Biochemist: The binder covers a mostly helical surface of the target, where hydrophobic side chains lie among charged ones. The target is a bacterial RNA polymerase sigma-70 factor of the ECF subfamily, from Bacilli.

Its sequence, possibly a single domain, is: MTDFIRKLQQRQEKALAFVVNTYMPYVKVIAKKILQHSCGTGAVDECVNDVFLAVWQNSTKFNGDELEFKKWIGTITKFKAIDMYRKQKKNETVSLEHTKEQEDNKNGEVLYLRKEQKESILIELQTLPDTERELFLMKFYLDLSNGEIAAALGITKAAVENRLYRGKKKLATLPTIKERLE

The starting 64-residue minibinder is: SEEQPREIIRALKAAYEAVIKTKDPELLRKLKEAVKKFLNGDKDDEEAFQAGIAEIEKAVEEAQ

Folding the sequences together gives this model.
Amino acid sequence: MTDFIRKLQQRQEKALAFVVNTYMPYVKVIAKKILQHSCGTGAVDECVNDVFLAVWQNSTKFNGDELEFKKWIGTITKFKAIDMYRKQKKNETVSLEHTKEQEDNKNGEVLYLRKEQKESILIELQTLPDTERELFLMKFYLDLSNGEIAAALGITKAAVENRLYRGKKKLATLPTIKERLE
Amino acid sequence: SEEQPREIIRALKAAYEAVIKTKDPELLRKLKEAVKKFLNGDKDDEEAFQAGIAEIEKAVEEAQ
């Protein structure tokens, strides 16, 4: 089982084939749950492609066993699907043209990541406890406002702000974040 | 290059979708075994993989 992870990290294409075949049902369940009814089967198909390509591209950074590997794929799928959903909803309201502003600049620093950097934080944040990882991905991968995160987690906006503040040192140690700050 | 990984993803996605449409659990098992042989085979060539996929596609067509 973990032998396929090593082979994948060695860029063996047969390991990719094994990963796709093994995790296809899992990835499709997550992607369909988020995308099928709102965005259609084409969006599900695109998300599945993006997930496995991201696994291929970032597997050399992965460290863990098969359980952690499945968790990593699940995280990639969830956040890519949510991102696709949000982008489609934004396109449906594009004629209004006023939704890309900095909603949190009152709190000082706002960190926006480029597309490549977002792919990197999907693996870099896997080393964090689940609750911190989800929070940071909502903030920095999905670009949710603190109010949106608060609603999603069922907590106050102030609690979101406190958690982001407390996690700032951990965030600053991540290679993608360090590179941007330097 | 990324062309080969993308083709592998596309091919297995297509095979999986076709097998699921048959609602035949034996075909799904055969797909899993073909890919497992590819992973563990001493001969690591794409021809063996494509032959296995083609065999599954043929079985899917006969099931319809």

Structural biologist: Every structure and outcome here is computed, and none rests on a binding measurement. The binder's first helix lies across the target from Glu13 to Gln57, while its second covers the region around target Lys14 to Asn21. Each design is compared with the parent sequence, meaning the best one so far.

Biochemist: Take p.Glu2Leu. Binder Glu2, in the first helix, hydrogen-bonds to target Gln57. What happens?

Structural biologist: The substitution is predicted to be very harmful, and the binder can no longer be placed reliably. Leucine has neither the charge nor the hydrogen-bonding ability of glutamate, and either might matter. Glu2 stays.

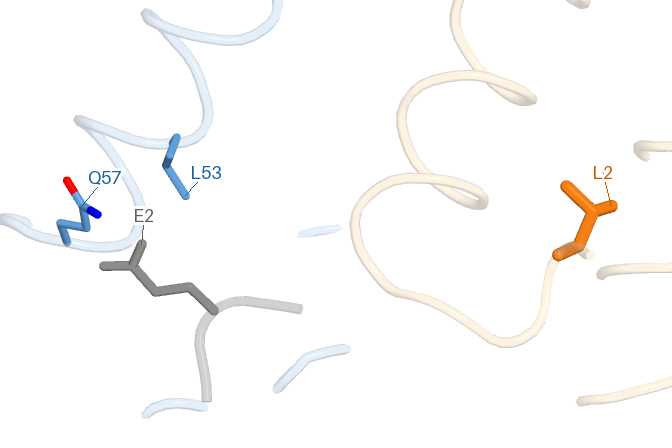
Binder p.Glu2Leu overlaid on the parent's pose near target Leu53 and Gln57, with the old side chain gray, the new one orange and target residues blue. Each close-up shows one of several predicted models, with close polar atoms joined by dashes; some don't hold up in repeat predictions, and the text doesn't count them.

Biochemist: In the second helix, binder Phe38 rests against target Lys14 and Ala17. What about p.Phe38Tyr?

Structural biologist: That is predicted to be helpful, and it enters the parent sequence. Tyrosine keeps the same partners, while binder Leu39 gains contact with target Phe4. The added hydroxyl makes no evident hydrogen bond to the target, so the benefit may come from a small shift in how the helix sits.

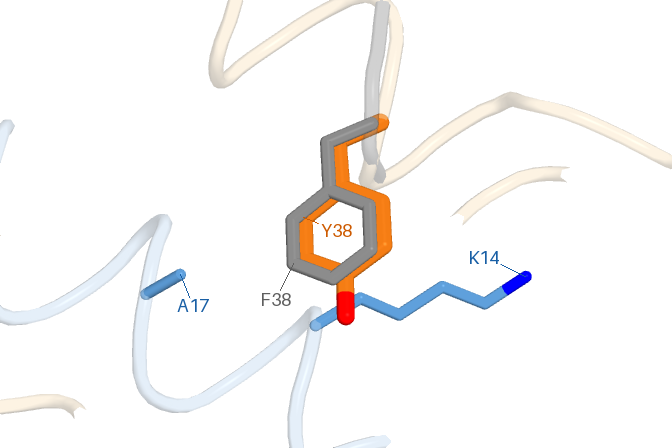
Binder p.Phe38Tyr with target Lys14 and Ala17.

Biochemist: Next door, binder Leu39 now touches target Phe4, Ala15 and Phe18, and its backbone hydrogen-bonds to target Lys7. How does p.Leu39Tyr fare?

Structural biologist: It is predicted to be helpful, so the parent sequence now carries both tyrosines. Tyr39 lies against target Phe4, Lys7, Lys14, Ala15 and Phe18, and hydrogen-bonds to Asp3 and the backbone of Phe4. A broad ring with a polar tip seems to suit this hydrophobic patch and its polar rim, even though the Lys7 hydrogen bond goes and binder Val35 loses touch with target Phe18.

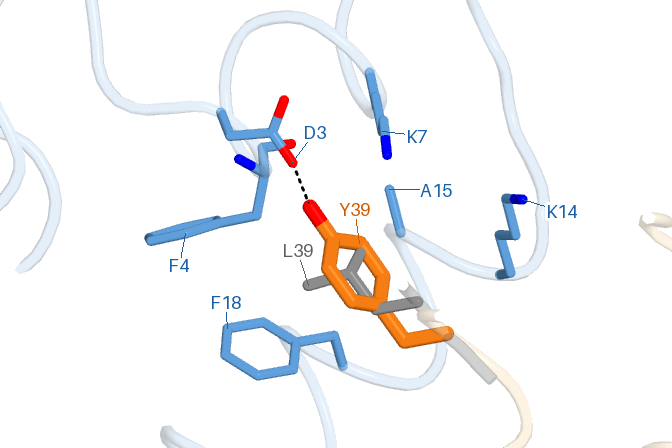
Binder p.Leu39Tyr among target Asp3, Phe4, Lys7, Lys14, Ala15 and Phe18.

Biochemist: Back in the first helix, binder Tyr16 sits against target Met24, Pro25 and Lys28. What does p.Tyr16Phe do?

Structural biologist: It is predicted to be severely harmful, leaving the binding mode uncertain. Only a hydroxyl is removed, and it has no evident hydrogen bond to the target, so the contacts do not explain the size of the loss. Tyr16 is kept.

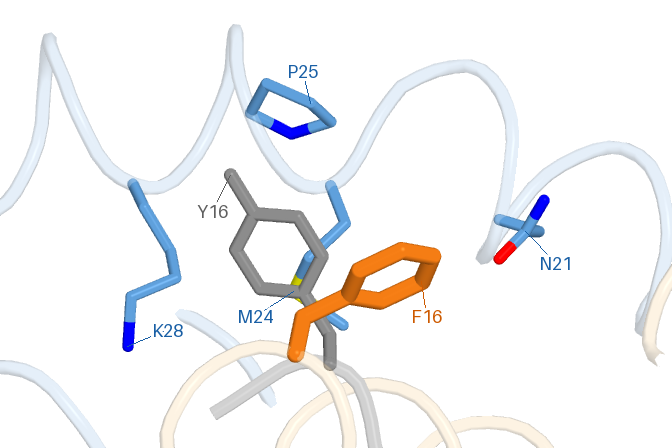
Binder p.Tyr16Phe overlaid on the parent's pose beside target Asn21, Met24, Pro25 and Lys28.

Biochemist: Binder Asp44, in a loop, touches target Gln12, Glu13 and Lys14 in the parent sequence, hydrogen-bonding to the backbone of the latter two. And p.Asp44Tyr?

Structural biologist: This one is predicted to be harmful, so Asp44 remains. Tyrosine touches only target Glu13, and the hydrogen bonds disappear. A short carboxylate is well suited to accepting bonds from backbone amides, which a bulky ring probably cannot do here.

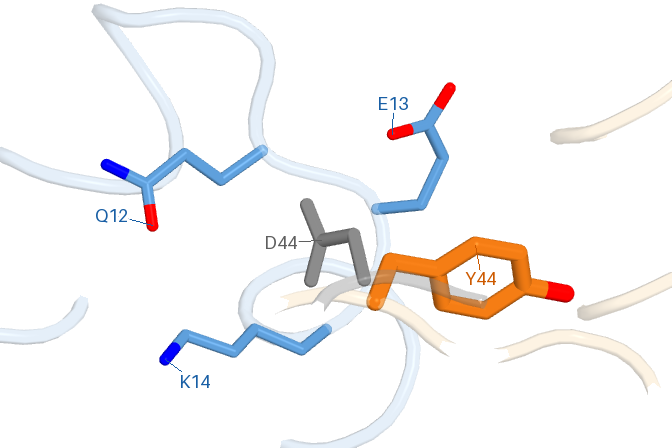
Binder p.Asp44Tyr with target Gln12, Glu13 and Lys14.

Biochemist: Binder Tyr38 lies against target Lys14 and Ala17. What is the effect of p.Tyr38Val?

Structural biologist: Valine is predicted to be very harmful there. It just grazes target Lys14 and no longer reaches Ala17. It is presumably too short to fill the space that either aromatic ring covers, and the parent sequence keeps Tyr38.

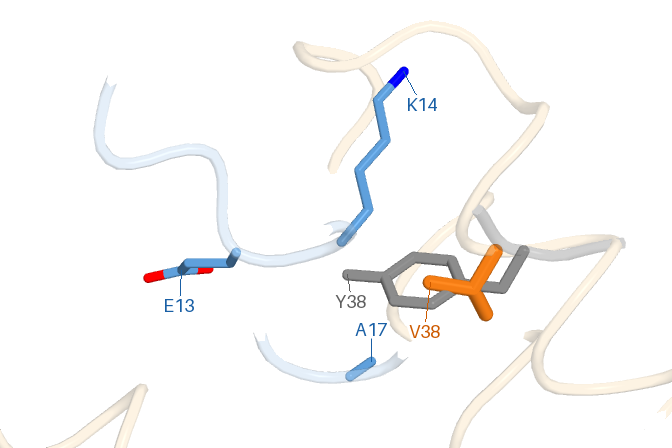
Binder p.Tyr38Val near target Glu13, Lys14 and Ala17.

Biochemist: Binder Glu17, in the first helix, forms a salt bridge with target Lys28 but also sits close to the like charge of target Asp45. How does p.Glu17Val come out?

Structural biologist: It is predicted to be strongly harmful, with no dependable model of the complex. Valine would remove any repulsion from target Asp45, but also the salt bridge, which appears to matter more. Glu17 is retained.

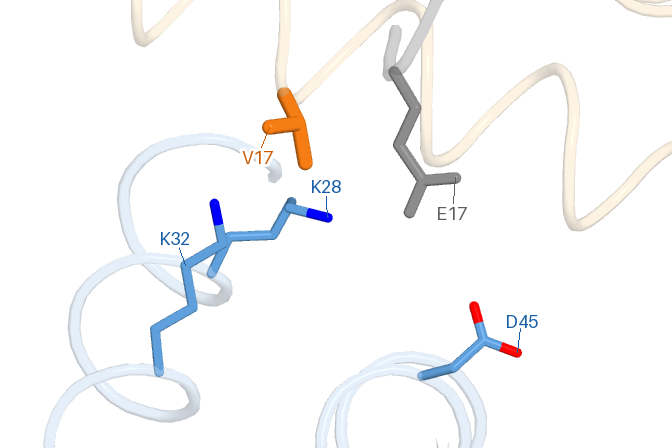
Binder p.Glu17Val overlaid on the parent's pose near target Lys28, Lys32 and Asp45.

Biochemist: In the current parent sequence, binder Glu2 only brushes target Arg11, Leu53, Trp56 and Gln57. What about p.Glu2Ile?

Structural biologist: Like leucine, isoleucine is predicted to be very harmful, and the binder's position becomes unclear. Such light contacts do not account for that, and the Gln57 hydrogen bond is already absent from this parent. Glu2 stays.

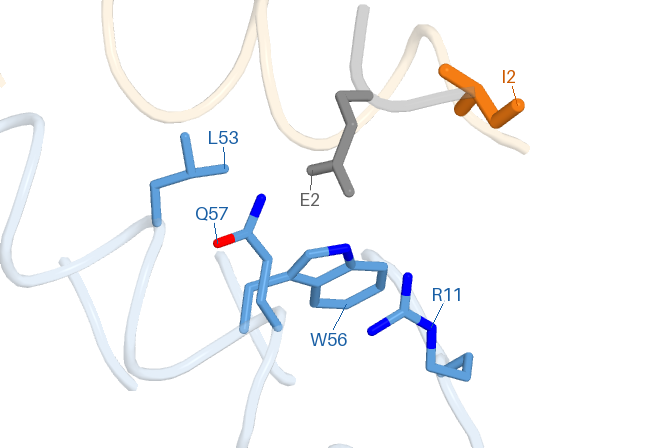
Binder p.Glu2Ile overlaid on the parent's pose near target Arg11, Leu53, Trp56 and Gln57.

Biochemist: Then p.Glu17Lys reverses the binder charge that pairs with target Lys28 and neighbors target Asp45. What follows?

Structural biologist: The reversal is predicted to be severely harmful and yields no trustworthy placement. Lysine might pair with target Asp45, but it would also face the positive charge of Lys28. Together with the valine result, this suggests that the salt bridge is the important feature, so Glu17 remains.

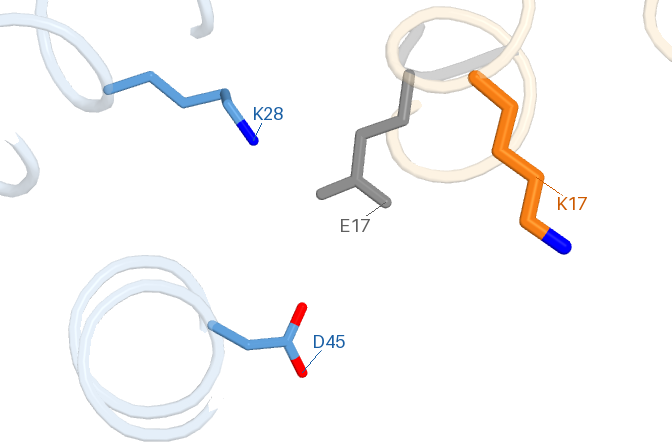
Binder p.Glu17Lys overlaid on the parent's pose with target Lys28 and Asp45.

Biochemist: Binder Tyr39 covers the patch around target Phe4 and Phe18, with hydrogen bonds to Asp3 and the Phe4 backbone. How does p.Tyr39Lys do?

Structural biologist: It is predicted to be very harmful, and the docking becomes unreliable. Lysine probably offers less hydrophobic cover than tyrosine or leucine, and it would bring positive charge near target Lys7 and Lys14. Tyr39 carries on.

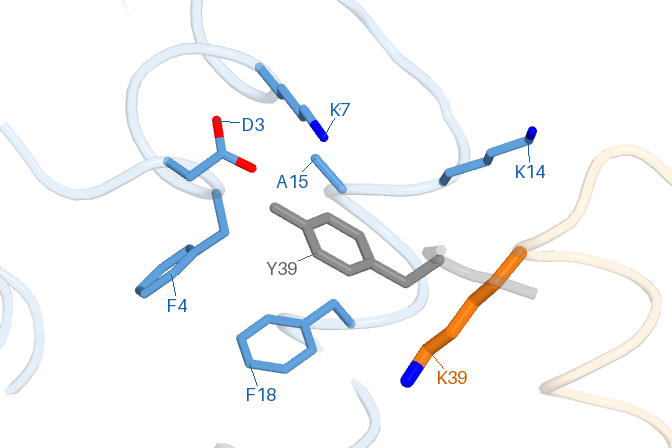
Binder p.Tyr39Lys among target Asp3, Phe4, Lys7, Lys14, Ala15 and Phe18.

Biochemist: Binder Arg6, in the first helix, leans on target Leu53. What happens with p.Arg6Phe?

Structural biologist: Phenylalanine is predicted to be highly harmful, with no clear arrangement of the two proteins. The leucine contact alone does not explain it. Perhaps the site needs a flexible chain whose charged end can reach water. Arg6 is kept.

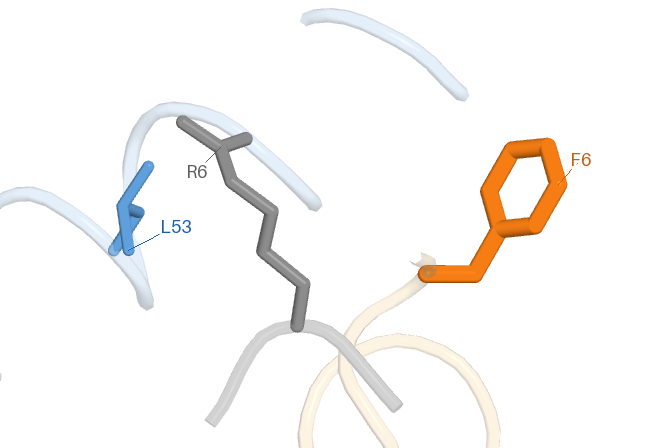
Binder p.Arg6Phe overlaid on the parent's pose beside target Leu53.

Biochemist: One helical turn along, binder Ile9 nestles among target Leu16, Asn49, Phe52 and Leu53. And p.Ile9Val?

Structural biologist: Removing that single carbon is predicted to be very harmful. Valine still meets target Asn49 and Phe52 but loses Leu16 and Leu53, while binder Lys13 gains packing against target Asn49. The pocket seems to need isoleucine's full reach, so Ile9 stays.

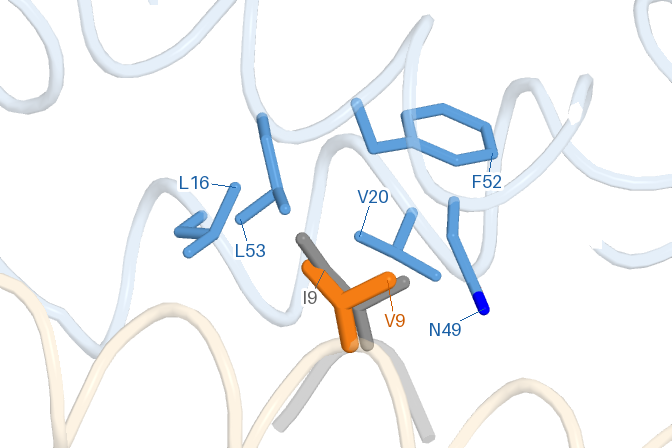
Binder p.Ile9Val among target Leu16, Val20, Asn49, Phe52 and Leu53.

Biochemist: With p.Glu2Tyr, a ring replaces the binder glutamate that skims target Arg11, Leu53, Trp56 and Gln57. What is the result?

Structural biologist: It is predicted to be severely harmful, again without a settled binding mode. An aromatic side chain with a polar tip stands in for glutamate no better than the aliphatic ones do. The parent sequence is unchanged.

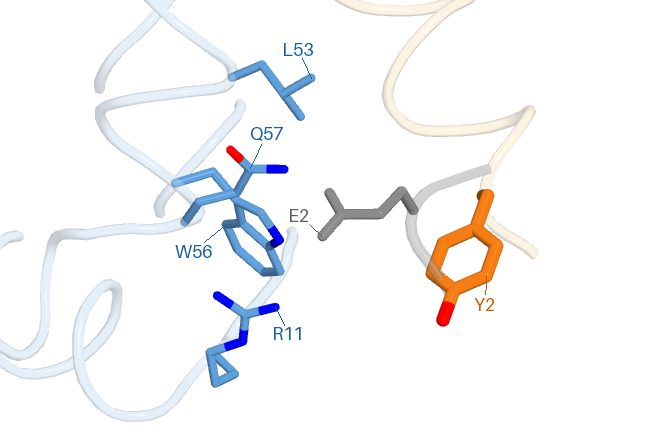
Binder p.Glu2Tyr overlaid on the parent's pose near target Arg11, Leu53, Trp56 and Gln57.

Biochemist: In the second helix, binder Val35 contacts target Ala17 and Asn21. What does p.Val35Trp bring?

Structural biologist: Tryptophan is predicted to be very harmful, and the complex cannot be modelled with confidence. Valine fits close against the target helix, where a large indole probably has no room. Val35 remains.

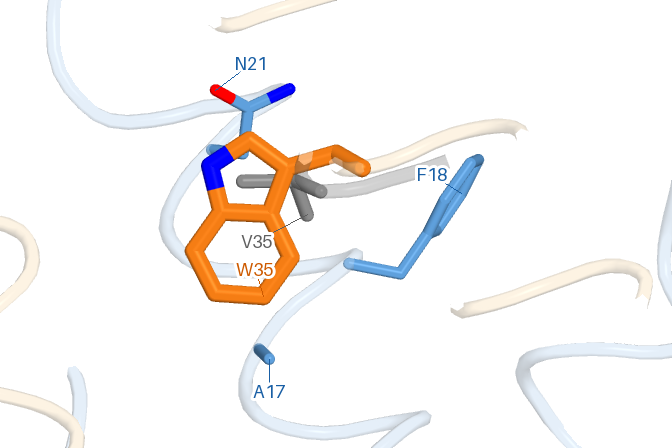
Binder p.Val35Trp with target Ala17, Phe18 and Asn21.

Biochemist: How about p.Tyr38Ile, replacing the binder ring that rests on target Lys14 and Ala17?

Structural biologist: That is predicted to be harmful, though less so than valine. Isoleucine keeps target Lys14 but misses Ala17. Binder Val35 also loses target Ala17, and binder Tyr39 loses target Lys14. New contacts, from binder Lys43 to target Gln12 and binder Phe49 to target Lys14, do not compensate. The ring may help seat its neighbors, and Tyr38 is retained.

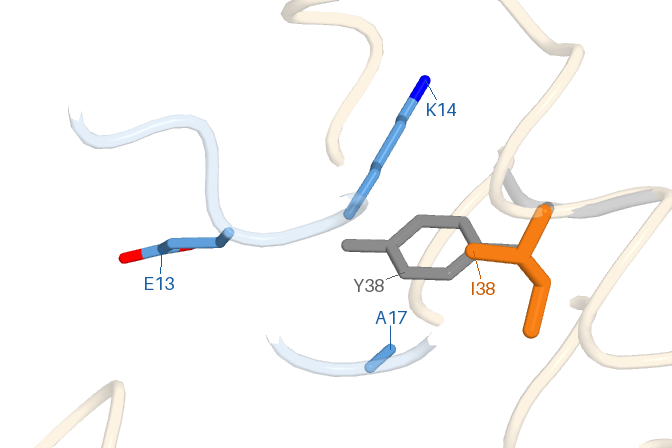
Binder p.Tyr38Ile near target Glu13, Lys14 and Ala17.

Biochemist: Now p.Glu2Arg puts a positive charge where binder Glu2 lightly meets target Arg11, Leu53, Trp56 and Gln57. How does it fare?

Structural biologist: Arginine is predicted to be strongly harmful, leaving the binder's placement in doubt, so Glu2 stays. Leucine, isoleucine, tyrosine and arginine all remove the negative charge. That charge might stabilize the start of the binder's helix or attract target Arg11, but the contacts establish neither explanation.

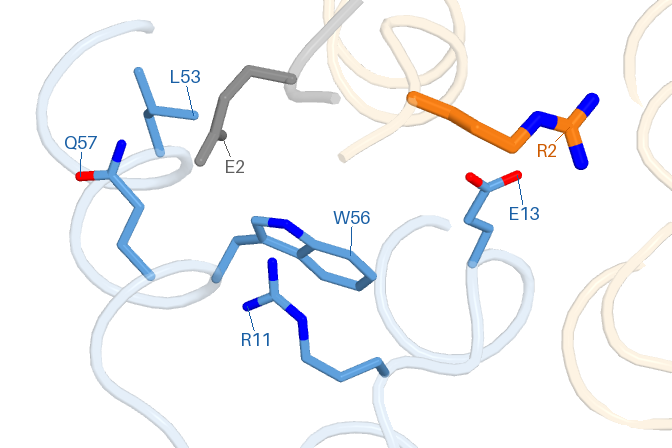
Binder p.Glu2Arg overlaid on the parent's pose near target Arg11, Glu13, Leu53, Trp56 and Gln57.

Biochemist: Binder Ile8, in the first helix, lies against target Glu13, Leu16 and Ala17. What about p.Ile8Ser?

Structural biologist: It is predicted to be very harmful, and no credible docking emerges. Small, polar serine would likely leave target Leu16 and Ala17 poorly covered, and it also favors helix less. Ile8 is kept.

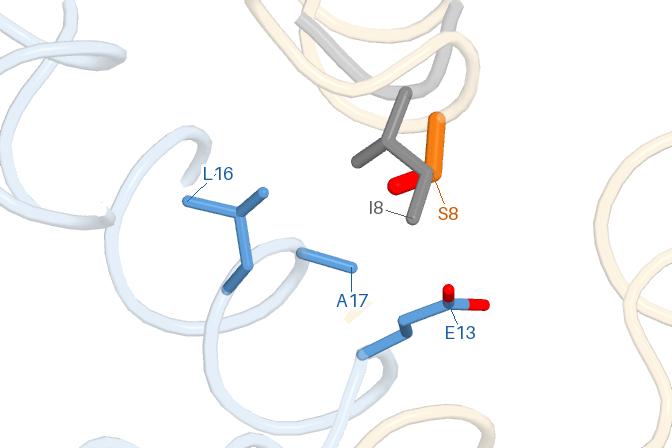
Binder p.Ile8Ser overlaid on the parent's pose with target Glu13, Leu16 and Ala17.

Biochemist: In the same helix, binder Lys13 touches target Met24 and Val48 and hydrogen-bonds to target Asn49. What does p.Lys13Arg do?

Structural biologist: Although it preserves the charge, it is predicted to be severely harmful. Arginine keeps those interactions, packs against target Asp45 and Asn49, and adds a salt bridge with Asp45. The contacts therefore do not explain the result, and they show that a richer-looking interface need not mean a better design. Lys13 stays.

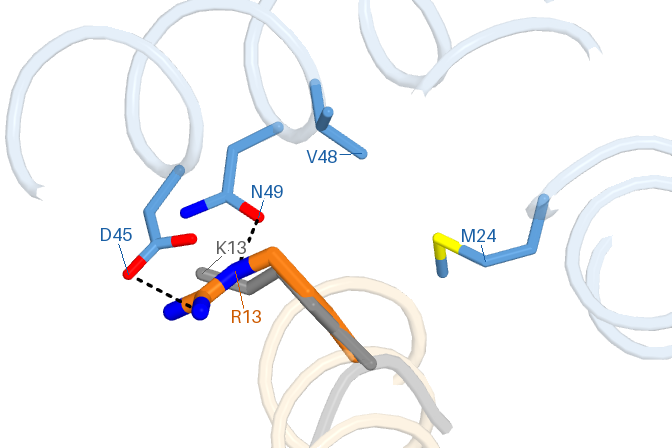
Binder p.Lys13Arg with target Met24, Asp45, Val48 and Asn49.

Biochemist: Which design is best overall?

Structural biologist: The one carrying p.Phe38Tyr and p.Leu39Tyr. It is predicted to be far better than the start, and its interface is modelled with confidence.

Its sequence is: SEEQPREIIRALKAAYEAVIKTKDPELLRKLKEAVKKYYNGDKDDEEAFQAGIAEIEKAVEEAQ

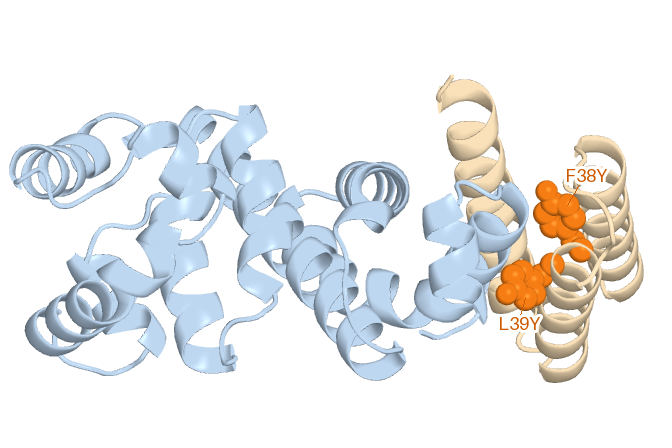
The final complex, with the target pale blue, the binder pale orange and the side chains that differ from the start as orange spheres.

Biochemist: So what does this target want from a binder?

Structural biologist: On the binder's second helix, the predictions favor tyrosine at 38, over target Lys14 and Ala17, and tyrosine at 39, covering target Phe4 and Phe18 while hydrogen-bonding at the rim. Position 35 suits a compact residue such as valine. On the first helix, they favor isoleucines at 8 and 9 against the hydrophobic surface around target Leu16, Ala17, Phe52 and Leu53.

Around that core, they favor binder Glu17 paired with target Lys28, and binder Asp44 bonded to the backbone of target Glu13 and Lys14. Binder Glu2, Arg6, Lys13 and Tyr16 are also preferred over the alternatives tried, for less clear reasons.

The predictions argue against shrinking binder positions 8, 9 or 38, putting bulky rings at 6, 35 or 44, placing lysine at 39, or removing the negative charge at 2 or 17. Even conservative substitutions at 9, 13 and 16 are predicted to be very harmful.